The target is the antirestriction protein ArdA from Bacillota: MRIYIANIGKYNEGELVGAWFTPPVDYDEMTERIGLNDRYEEYAIHDYELPFEIDEYTPIEEVNRLCAIVEDLPEDIQDELSELLCCFSSIEDIRVIKRNPINKVKNG

The starting binder is a nanobody, numbered sequentially along its chain: QLQLVESGGGLVQAGGSLRLSCTASGSIGNAGWFRQGPGKEREFVAYIGRIGRPTYYADSVKGRFTISRDNAKNTLYLQMNSLKSEDTAVYYCAAQPEDEDVKAVWGKGTRVTVSS

Modelled complex:
């Protein structure tokens, strides 16, 4: 799992600046590697290799949280994640079902 | 070192279309198109991820320009439709080598002139 984070301020100055990070992404490392500071505060996710969808402005903390949930899943569940997400609303729902395999009584 | 060569620029009337190409000497990672108009600083036009997605566009070109790539040919494309005089610029492709966090490599540029 990895995400490509771009320095949007550099894009606006005509430079392609970004780097790949493996979640959990450390904010201080990110700012150092792609040159974020008081002058270049804006960044976005411009590419990713994840078993789930995100958008350009998904908070880094949310990406870190979701990746941690994926890493806690059994390996067989991780291999089928895209298929399982078709049937569930979130990764957290998959985690709950795997922990409680007798979840045959649905609460609406 | 990765090398990028743009082509497809030319003279076109407003409302017309052009397709730019950027051919690389090797595999391309994250990439984009930039442009520099007369008397202006270089500005962002479009971005494309390694597998042809995601894509992002400057507001000034959104809905009119489309970035794409053919990784088998190590080539980036910029389809430019509904061209306006303000699109007149030298267009540059830029790319990071695949799976590398090094500074982007730039092409020499191709000139696009949109006449009114």
């Amino acid at each position: 799992m990895r995400i490509y984070i771009a320095n949007i301020g550099k894009y606006n100055e005509g430079e392609l600046v970004g780097a790949w990070f493996t979640p959990p992404v450390d904010y201080d490392e990110m700012t150092e590697r792609i040159g974020l500071n008081d002058r270049y505060e804006e960044y976005a996710i411009h590419d990713y290799e994840l078993p789930f969808e995100i958008d350009e402005y998904t908070p880094i903390e949310e990406v870190n949280r979701l990746c941690a949930i994926v890493e806690d899943l059994p390996e067989d569940i991780q291999d089928e994640l895209s298929e399982l997400l078709c049937c569930f609303s979130s990764i957290e729902d998959i985690r709950v079902i795997k922990r409680n395999p007798i979840n045959k009584v649905k609460n609406g | 070192q990765l090398q990028l060569v743009e082509s497809g620029g030319g003279l076109v009337q407003a409302g017309g279309s052009l397709r730019l190409s950027c051919t690389a000497s090797g595999s391309i990672g994250n990439a984009g198109w930039f442009r520099q108009g007369p008397g202006k600083e270089r500005e962002f036009v479009a971005y494309i991820g390694r597998i042809g997605r995601p894509t992002y566009y400057a507001d000034s070109v959104k809905g009119r320009f489309t970035i794409s790539r053919d990784n088998a040919k190590n080539t980036l494309y910029l389809q430019m439709n509904s061209l306006k005089s303000e699109d007149t610029a030298v267009y540059y492709c830029a790319a990071q080598p695949e799976d590398e966090d090094v500074k982007a490599v730039w092409g020499k540029g191709t000139r696009v002139t949109v006449s009114s």

All structures and outcomes here are computed, so statements about binding describe predicted interface quality and have not been tested experimentally.

## Variant 1: N30L

The binder's Asn30 rests against target Tyr4 and hydrogen-bonds to Trp20 and Asp47. Replacing it with leucine is predicted to destabilize the complex, so the starting design remains the current lead. No reliable pose emerges, but leucine's inability to form those hydrogen bonds is a plausible cause.

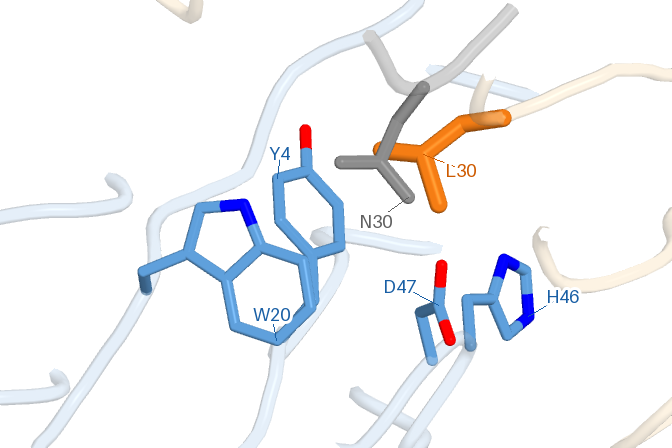
N30L, with the old side chain in gray, the new one in orange, and target Tyr4, Trp20, His46 and Asp47 in blue. Dashes in these pictures mark polar contacts in a single prediction; only those that persist from model to model count as bonds in the text.

## Variant 2: Q96Y

Binder Gln96 hydrogen-bonds to the target's Tyr4 and the backbone of Gly18. Tyrosine here is predicted to destabilize the complex. The binder's placement becomes uncertain; perhaps a rigid ring cannot bridge both partners as the flexible glutamine does.

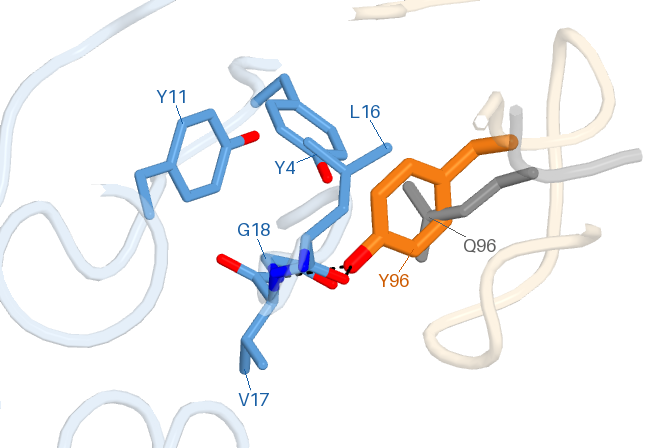
Q96Y beside target Tyr4, Leu16 and Gly18.

## Variant 3: N30Y, Y47M, G49L

Alongside Asn30, this variant replaces binder Tyr47, which contacts target Tyr4, Tyr11, Leu16 and His46, and binder Gly49, which grazes target His46 and Asp47. The predicted effect is destabilizing. With three substitutions and no dependable pose, the cause cannot be assigned.

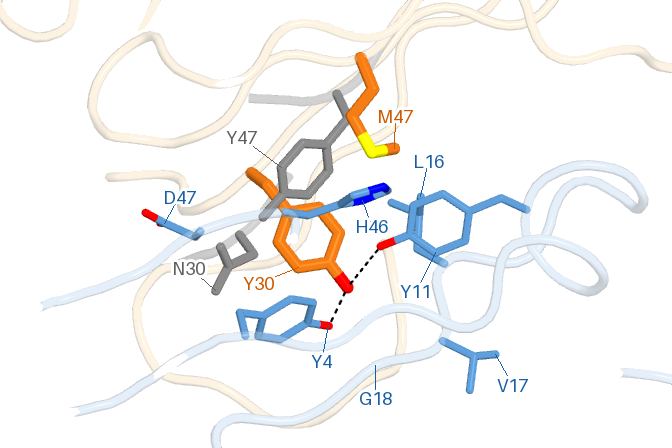
N30Y and Y47M among target Tyr4, Tyr11, Leu16 and His46.

## Variant 4: Y47H

Binder Tyr47, which also hydrogen-bonds to the backbone of target His46, now changes alone. Histidine is predicted to stabilize the complex, and this variant becomes the current lead. The smaller ring still lies against target Tyr11 and His46 but now hydrogen-bonds to Tyr11, while binder Gln96 gains contact with target Leu16. A compact polar ring may fit more comfortably among these aromatic neighbors.

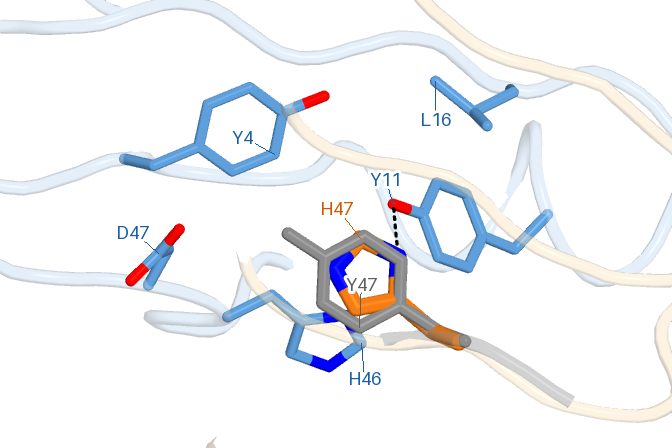
Y47H beside target Tyr4, Tyr11, Leu16 and His46.

## Variant 5: G49K

Lysine replaces binder Gly49, which only brushes target His46 and Asp47. The substitution is predicted to destabilize the complex severely and yields no trustworthy pose. Although a positive charge could pair with Asp47, there is probably too little room for a long side chain.

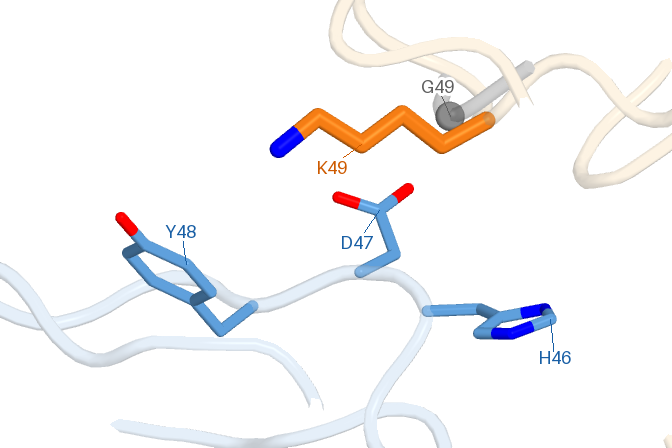
G49K near target His46, Asp47 and Tyr48.

## Variant 6: H47N

Binder His47, which touches target His46 and hydrogen-bonds to Tyr11, becomes asparagine. The modelled complex is less stable than with the current lead. Asn47 keeps those contacts, but binder Asn30 switches its hydrogen bond from target Asp47 to Tyr11, so the cost may be indirect.

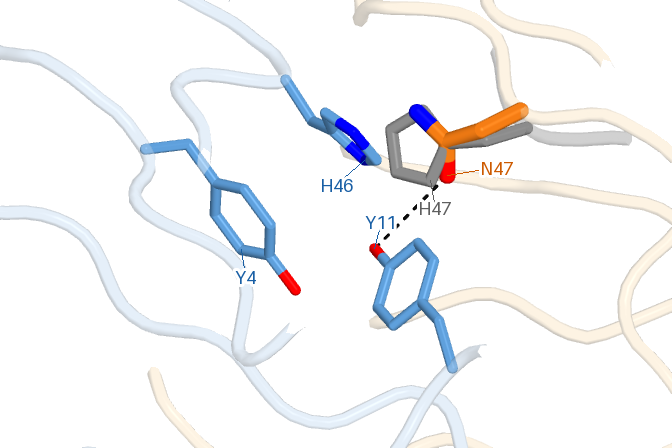
H47N with target Tyr4, Tyr11 and His46.

## Variant 7: G49N, R50Y

Binder Gly49 changes together with Arg50, which forms a salt bridge with target Glu49, lies near Arg2 and bonds through its backbone to Asp47. The pair is predicted to destabilize the complex. Asn49 meets target Asp47 and Tyr50 keeps the backbone bond, but the salt bridge disappears. Either that loss or crowding at position 49 could be responsible.

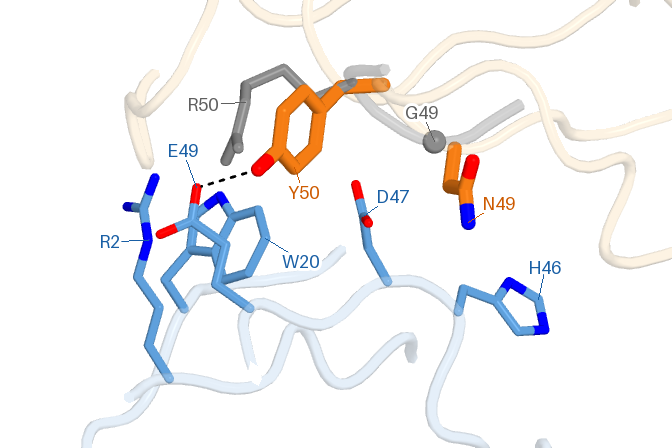
G49N and R50Y near target Arg2, Asp47 and Glu49.

## Variant 8: A31P

Proline replaces binder Ala31, which scarcely reaches target Leu16. Predicted stability is essentially unchanged, and alanine stays. Pro31 makes no lasting target contact. Binder Asn30 gains a hydrogen bond to target Trp20 while binder His47 loses its bond to Tyr11, changes that may cancel.

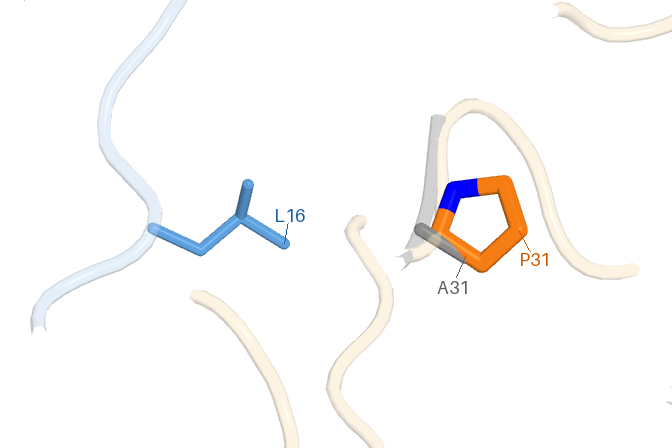
A31P near target Leu16.

## Variant 9: N30E, G52R, P54R

In the current lead, Asn30 contacts target Tyr4 and Asp47, Gly52 has no regular partner, and Pro54 leans on target His46 and Asp47. Together the substitutions are predicted to stabilize the complex, and all three are carried forward.

Both arginines lie against target Tyr48 and form salt bridges with Glu53, while the backbones of binder Ile51 and Arg52 hydrogen-bond to target Asp47. These gains probably outweigh placing Glu30 near the similarly charged Asp47, although the individual effects are not separated here.

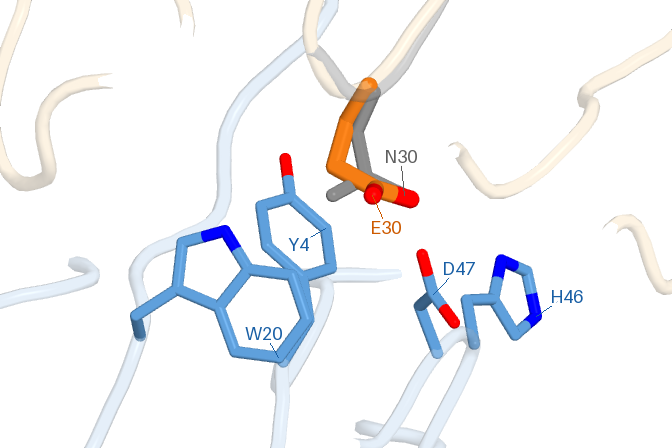
N30E beside target Tyr4, Trp20, His46 and Asp47.

## Variant 10: Y56T, A94L

Binder Tyr56 sits against target His46 and Glu56, and binder Ala94 against target Leu16. Changing both brings a large predicted destabilization. Thr56 reaches only His46, Leu94 still touches Leu16, and the binder loses the His47 hydrogen bond and the Arg54 salt bridge. Removing the ring, adding bulk at 94, or both may shift the interface.

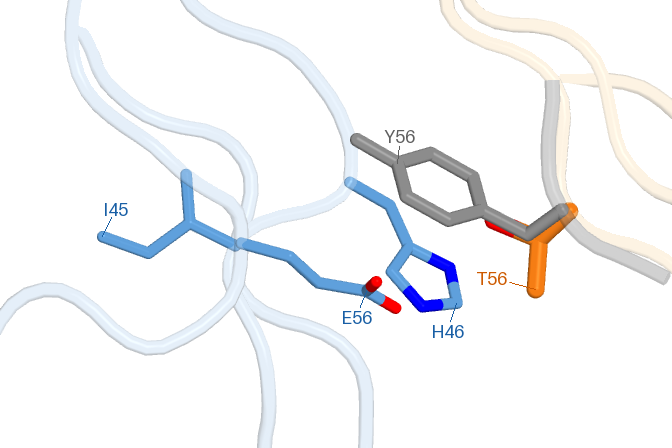
Y56T with target Ile45, His46 and Glu56.

## Variant 11: R54S

Binder Arg54 pairs with target Glu53 and hydrogen-bonds to Tyr48 and the Ile54 backbone. Serine leaves predicted stability about the same, so the current lead keeps arginine. Ser54 hardly touches the target, but binder Arg52 takes up a hydrogen bond to Tyr48, which may compensate. A well-connected residue can still be dispensable.

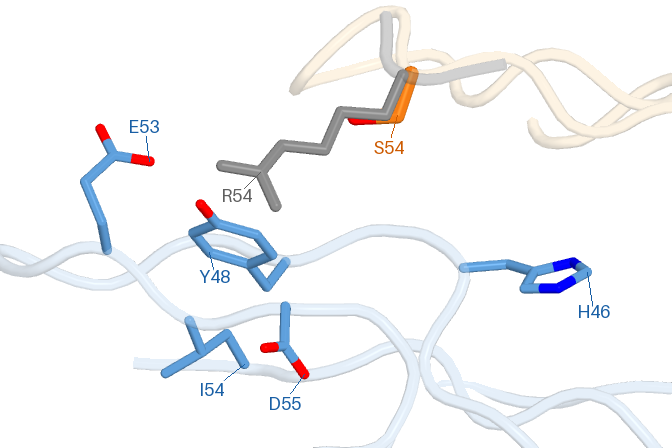
R54S near target Tyr48, Glu53 and Ile54.

## Variant 12: R54P

The same binder arginine, with its links to target Tyr48, Glu53 and Ile54, reverts to proline. This is predicted to destabilize the complex. Pro54 contacts only target Asp47. Since serine is tolerated, proline's backbone constraint or the lack of compensation from Arg52 seems a likelier cause than the lost charge.

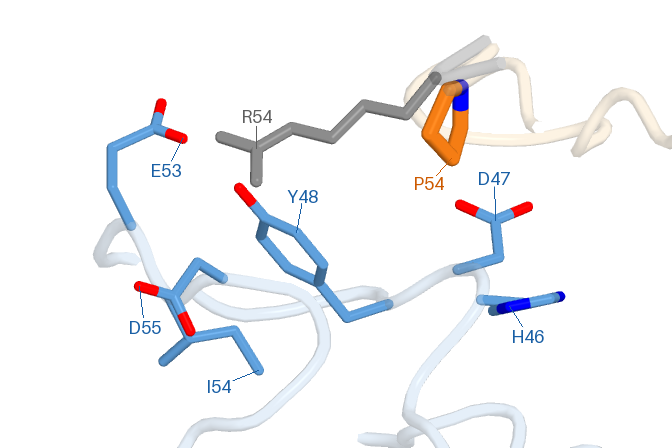
R54P near target Asp47, Tyr48 and Glu53.

## Variant 13: H47S, R50K

Binder His47 contacts target Tyr11 and His46, while binder Arg50 now offers only its backbone bond to target Asp47. The two substitutions are predicted to stabilize the complex greatly, and both enter the current lead.

Lys50 preserves the backbone bond, and Ser47 makes only glancing contact. Binder Glu30, however, leaves target Asp47, settles against Tyr11 and Leu16, and hydrogen-bonds to Tyr11. Serine may open space that lets the glutamate escape charge repulsion, though a contribution from lysine cannot be excluded.

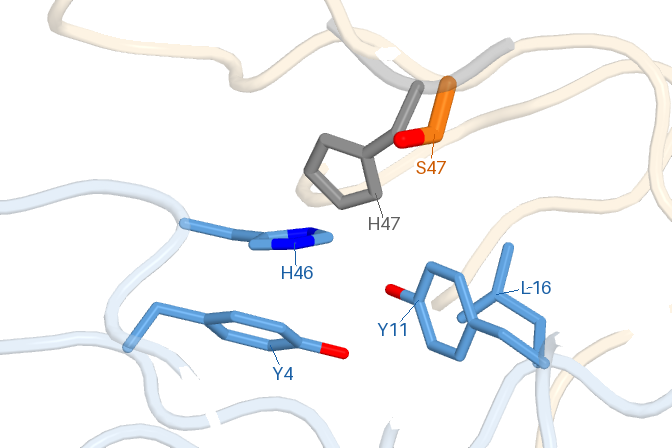
H47S among target Tyr4, Tyr11, Leu16 and His46.

## Variant 14: R52Y, A95L, D99E

Binder Arg52 engages target Asp47, Tyr48 and Glu53, whereas binder Ala95 and Asp99 make little or no contact. The combination is predicted to destabilize the complex. Tyr52 holds on to Asp47 and Tyr48, and Leu95 and Glu99 find no steady partner. Neither position 52 nor Arg54 now forms a salt bridge with Glu53, which may explain the result.

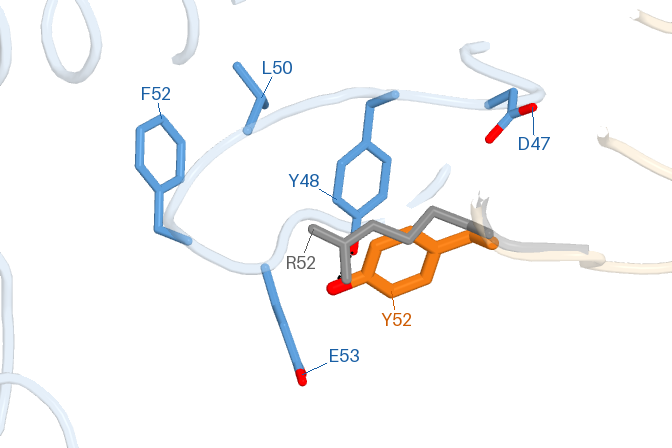
R52Y beside target Asp47, Tyr48 and Glu53.

## Variant 15: E30Y, R54K

Binder Glu30 hydrogen-bonds to target Tyr11 and His46, and binder Arg54 links to target Tyr48, Glu53 and Ile54. Replacing both is predicted to destabilize the complex sharply. Tyr30 keeps glutamate's partners, while Lys54 retains only contact with Tyr48. Given that Arg54 was dispensable earlier, the contacts do not readily explain so large a loss.

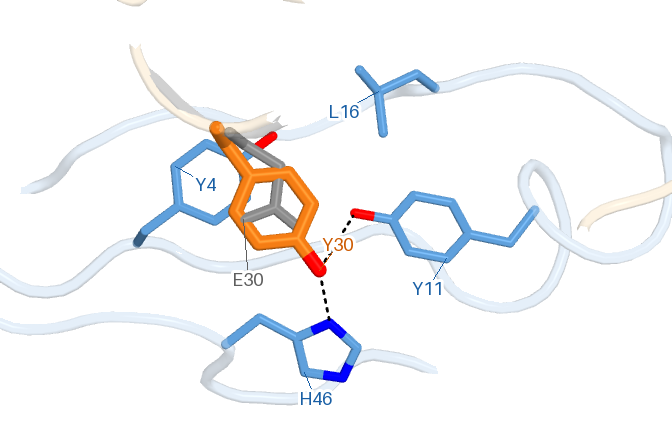
E30Y among target Tyr4, Tyr11, Leu16 and His46.

## Variant 16: S47Y, R54N

Binder Ser47, which skims target Tyr11 and His46, returns to tyrosine, and Arg54, a partner of target Tyr48 and Glu53, becomes asparagine. Predicted stability falls. Asn54 makes little contact, and Tyr47 covers Tyr11 and Leu16 while binder Glu30 moves back beside target Asp47. This suggests that positions 30 and 47 compete for one surface.

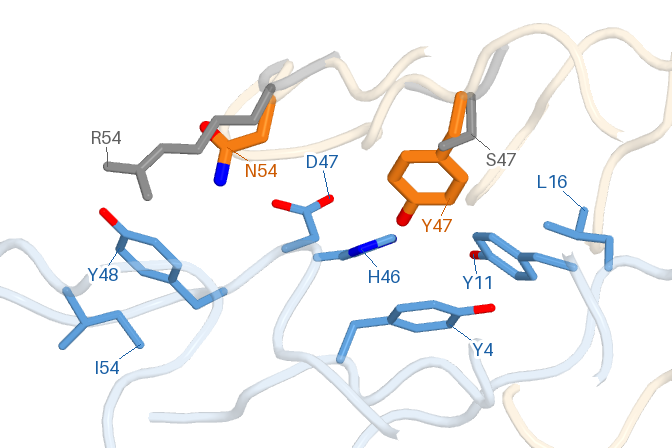
S47Y and R54N with target Tyr11, Leu16, His46 and Tyr48.

## Variant 17: A31L, Y56R, Q96W

On the binder, Ala31 grazes target Leu16, Tyr56 contacts target His46 and Glu56, and Gln96 bridges target Tyr4 and Gly18. These substitutions are predicted to destabilize the complex strongly. Leu31 has no steady contact, and Arg56 gains a salt bridge with Glu56. Trp96 lacks both of glutamine's hydrogen bonds and appears to displace binder Glu30 from Tyr11 and Leu16, possibly outweighing that gain.

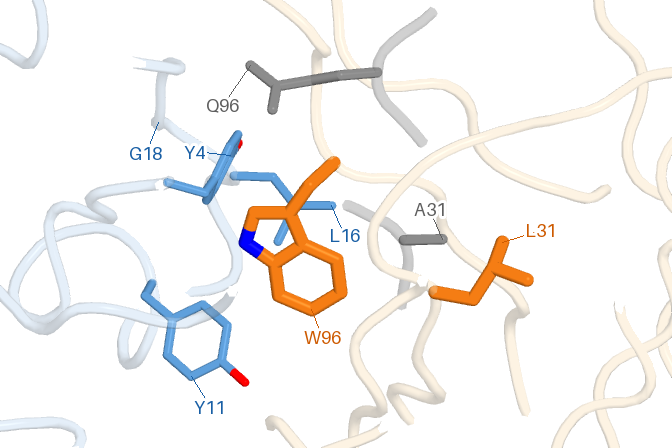
Q96W and A31L near target Tyr4, Tyr11, Leu16 and Gly18.

## Variant 18: I51V, R54P, Q96N

Binder Ile51 rests on target Trp20 and Asp47; it changes along with Arg54, paired with target Glu53, and Gln96, bonded to target Tyr4 and Gly18. The computed result is a less stable complex. Val51 keeps isoleucine's contacts, but the shorter Asn96 reaches only Tyr4. Pro54 touches only Asp47 and, having been unfavorable alone, probably contributes.

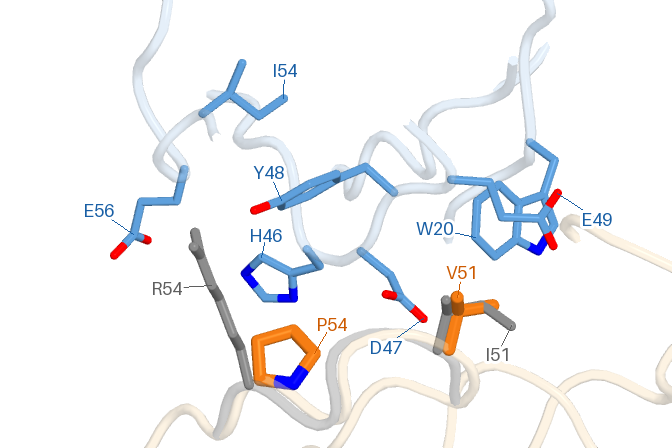
I51V and R54P near target Trp20, Asp47, Tyr48 and Glu49.

## Variant 19: E30S

Binder Glu30 lies across target Tyr4, Tyr11 and Leu16 and hydrogen-bonds to Tyr11 and His46. Shortening it to serine is predicted to destabilize the complex. Ser30 touches only Tyr4, suggesting that this position needs reach as well as polarity.

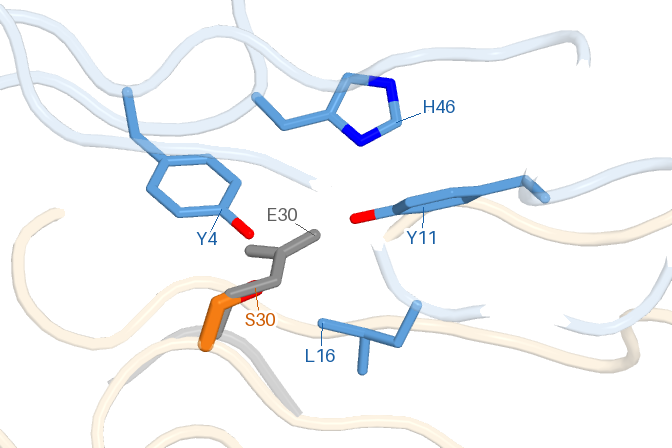
E30S with target Tyr4, Tyr11, Leu16 and His46.

## What ArdA wants from a binder

The best design is variant 13, which carries N30E, Y47S, R50K, G52R and P54R and is predicted to form a far more stable complex than the starting nanobody: QLQLVESGGGLVQAGGSLRLSCTASGSIGEAGWFRQGPGKEREFVASIGKIRRRTYYADSVKGRFTISRDNAKNTLYLQMNSLKSEDTAVYYCAAQPEDEDVKAVWGKGTRVTVSS

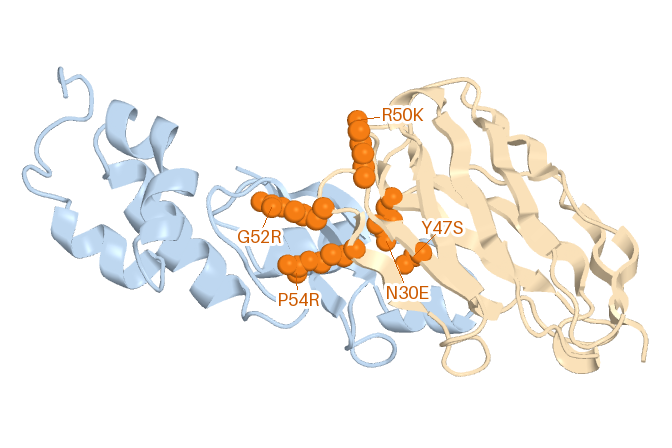
The final complex, with the target in pale blue, the binder in pale orange and the substituted side chains as orange spheres.

Around target Tyr4, Tyr11 and Leu16, the predictions favor flexible polar side chains with enough reach to hydrogen-bond: glutamate at binder position 30 and glutamine at 96. Serine at 47, tested together with Lys50, seems to leave room for the glutamate, although the asparagine result shows that smaller is not automatically better. Binder Phe34, Phe44 and Ala104 supply nonpolar contacts here, but none was varied.

Along target His46 to Glu56, the models favor backbone hydrogen bonds from binder positions 50 to 52 to Asp47, an arginine within reach of Glu53, and probably the tyrosine ring at binder position 56. Position 54 accepts serine as well as arginine when Arg52 is present.

The predictions argue against proline at 54, leucine or serine at 30, large rings at 30 or 96, and enlarging Gly49, even when a complementary charge lies nearby.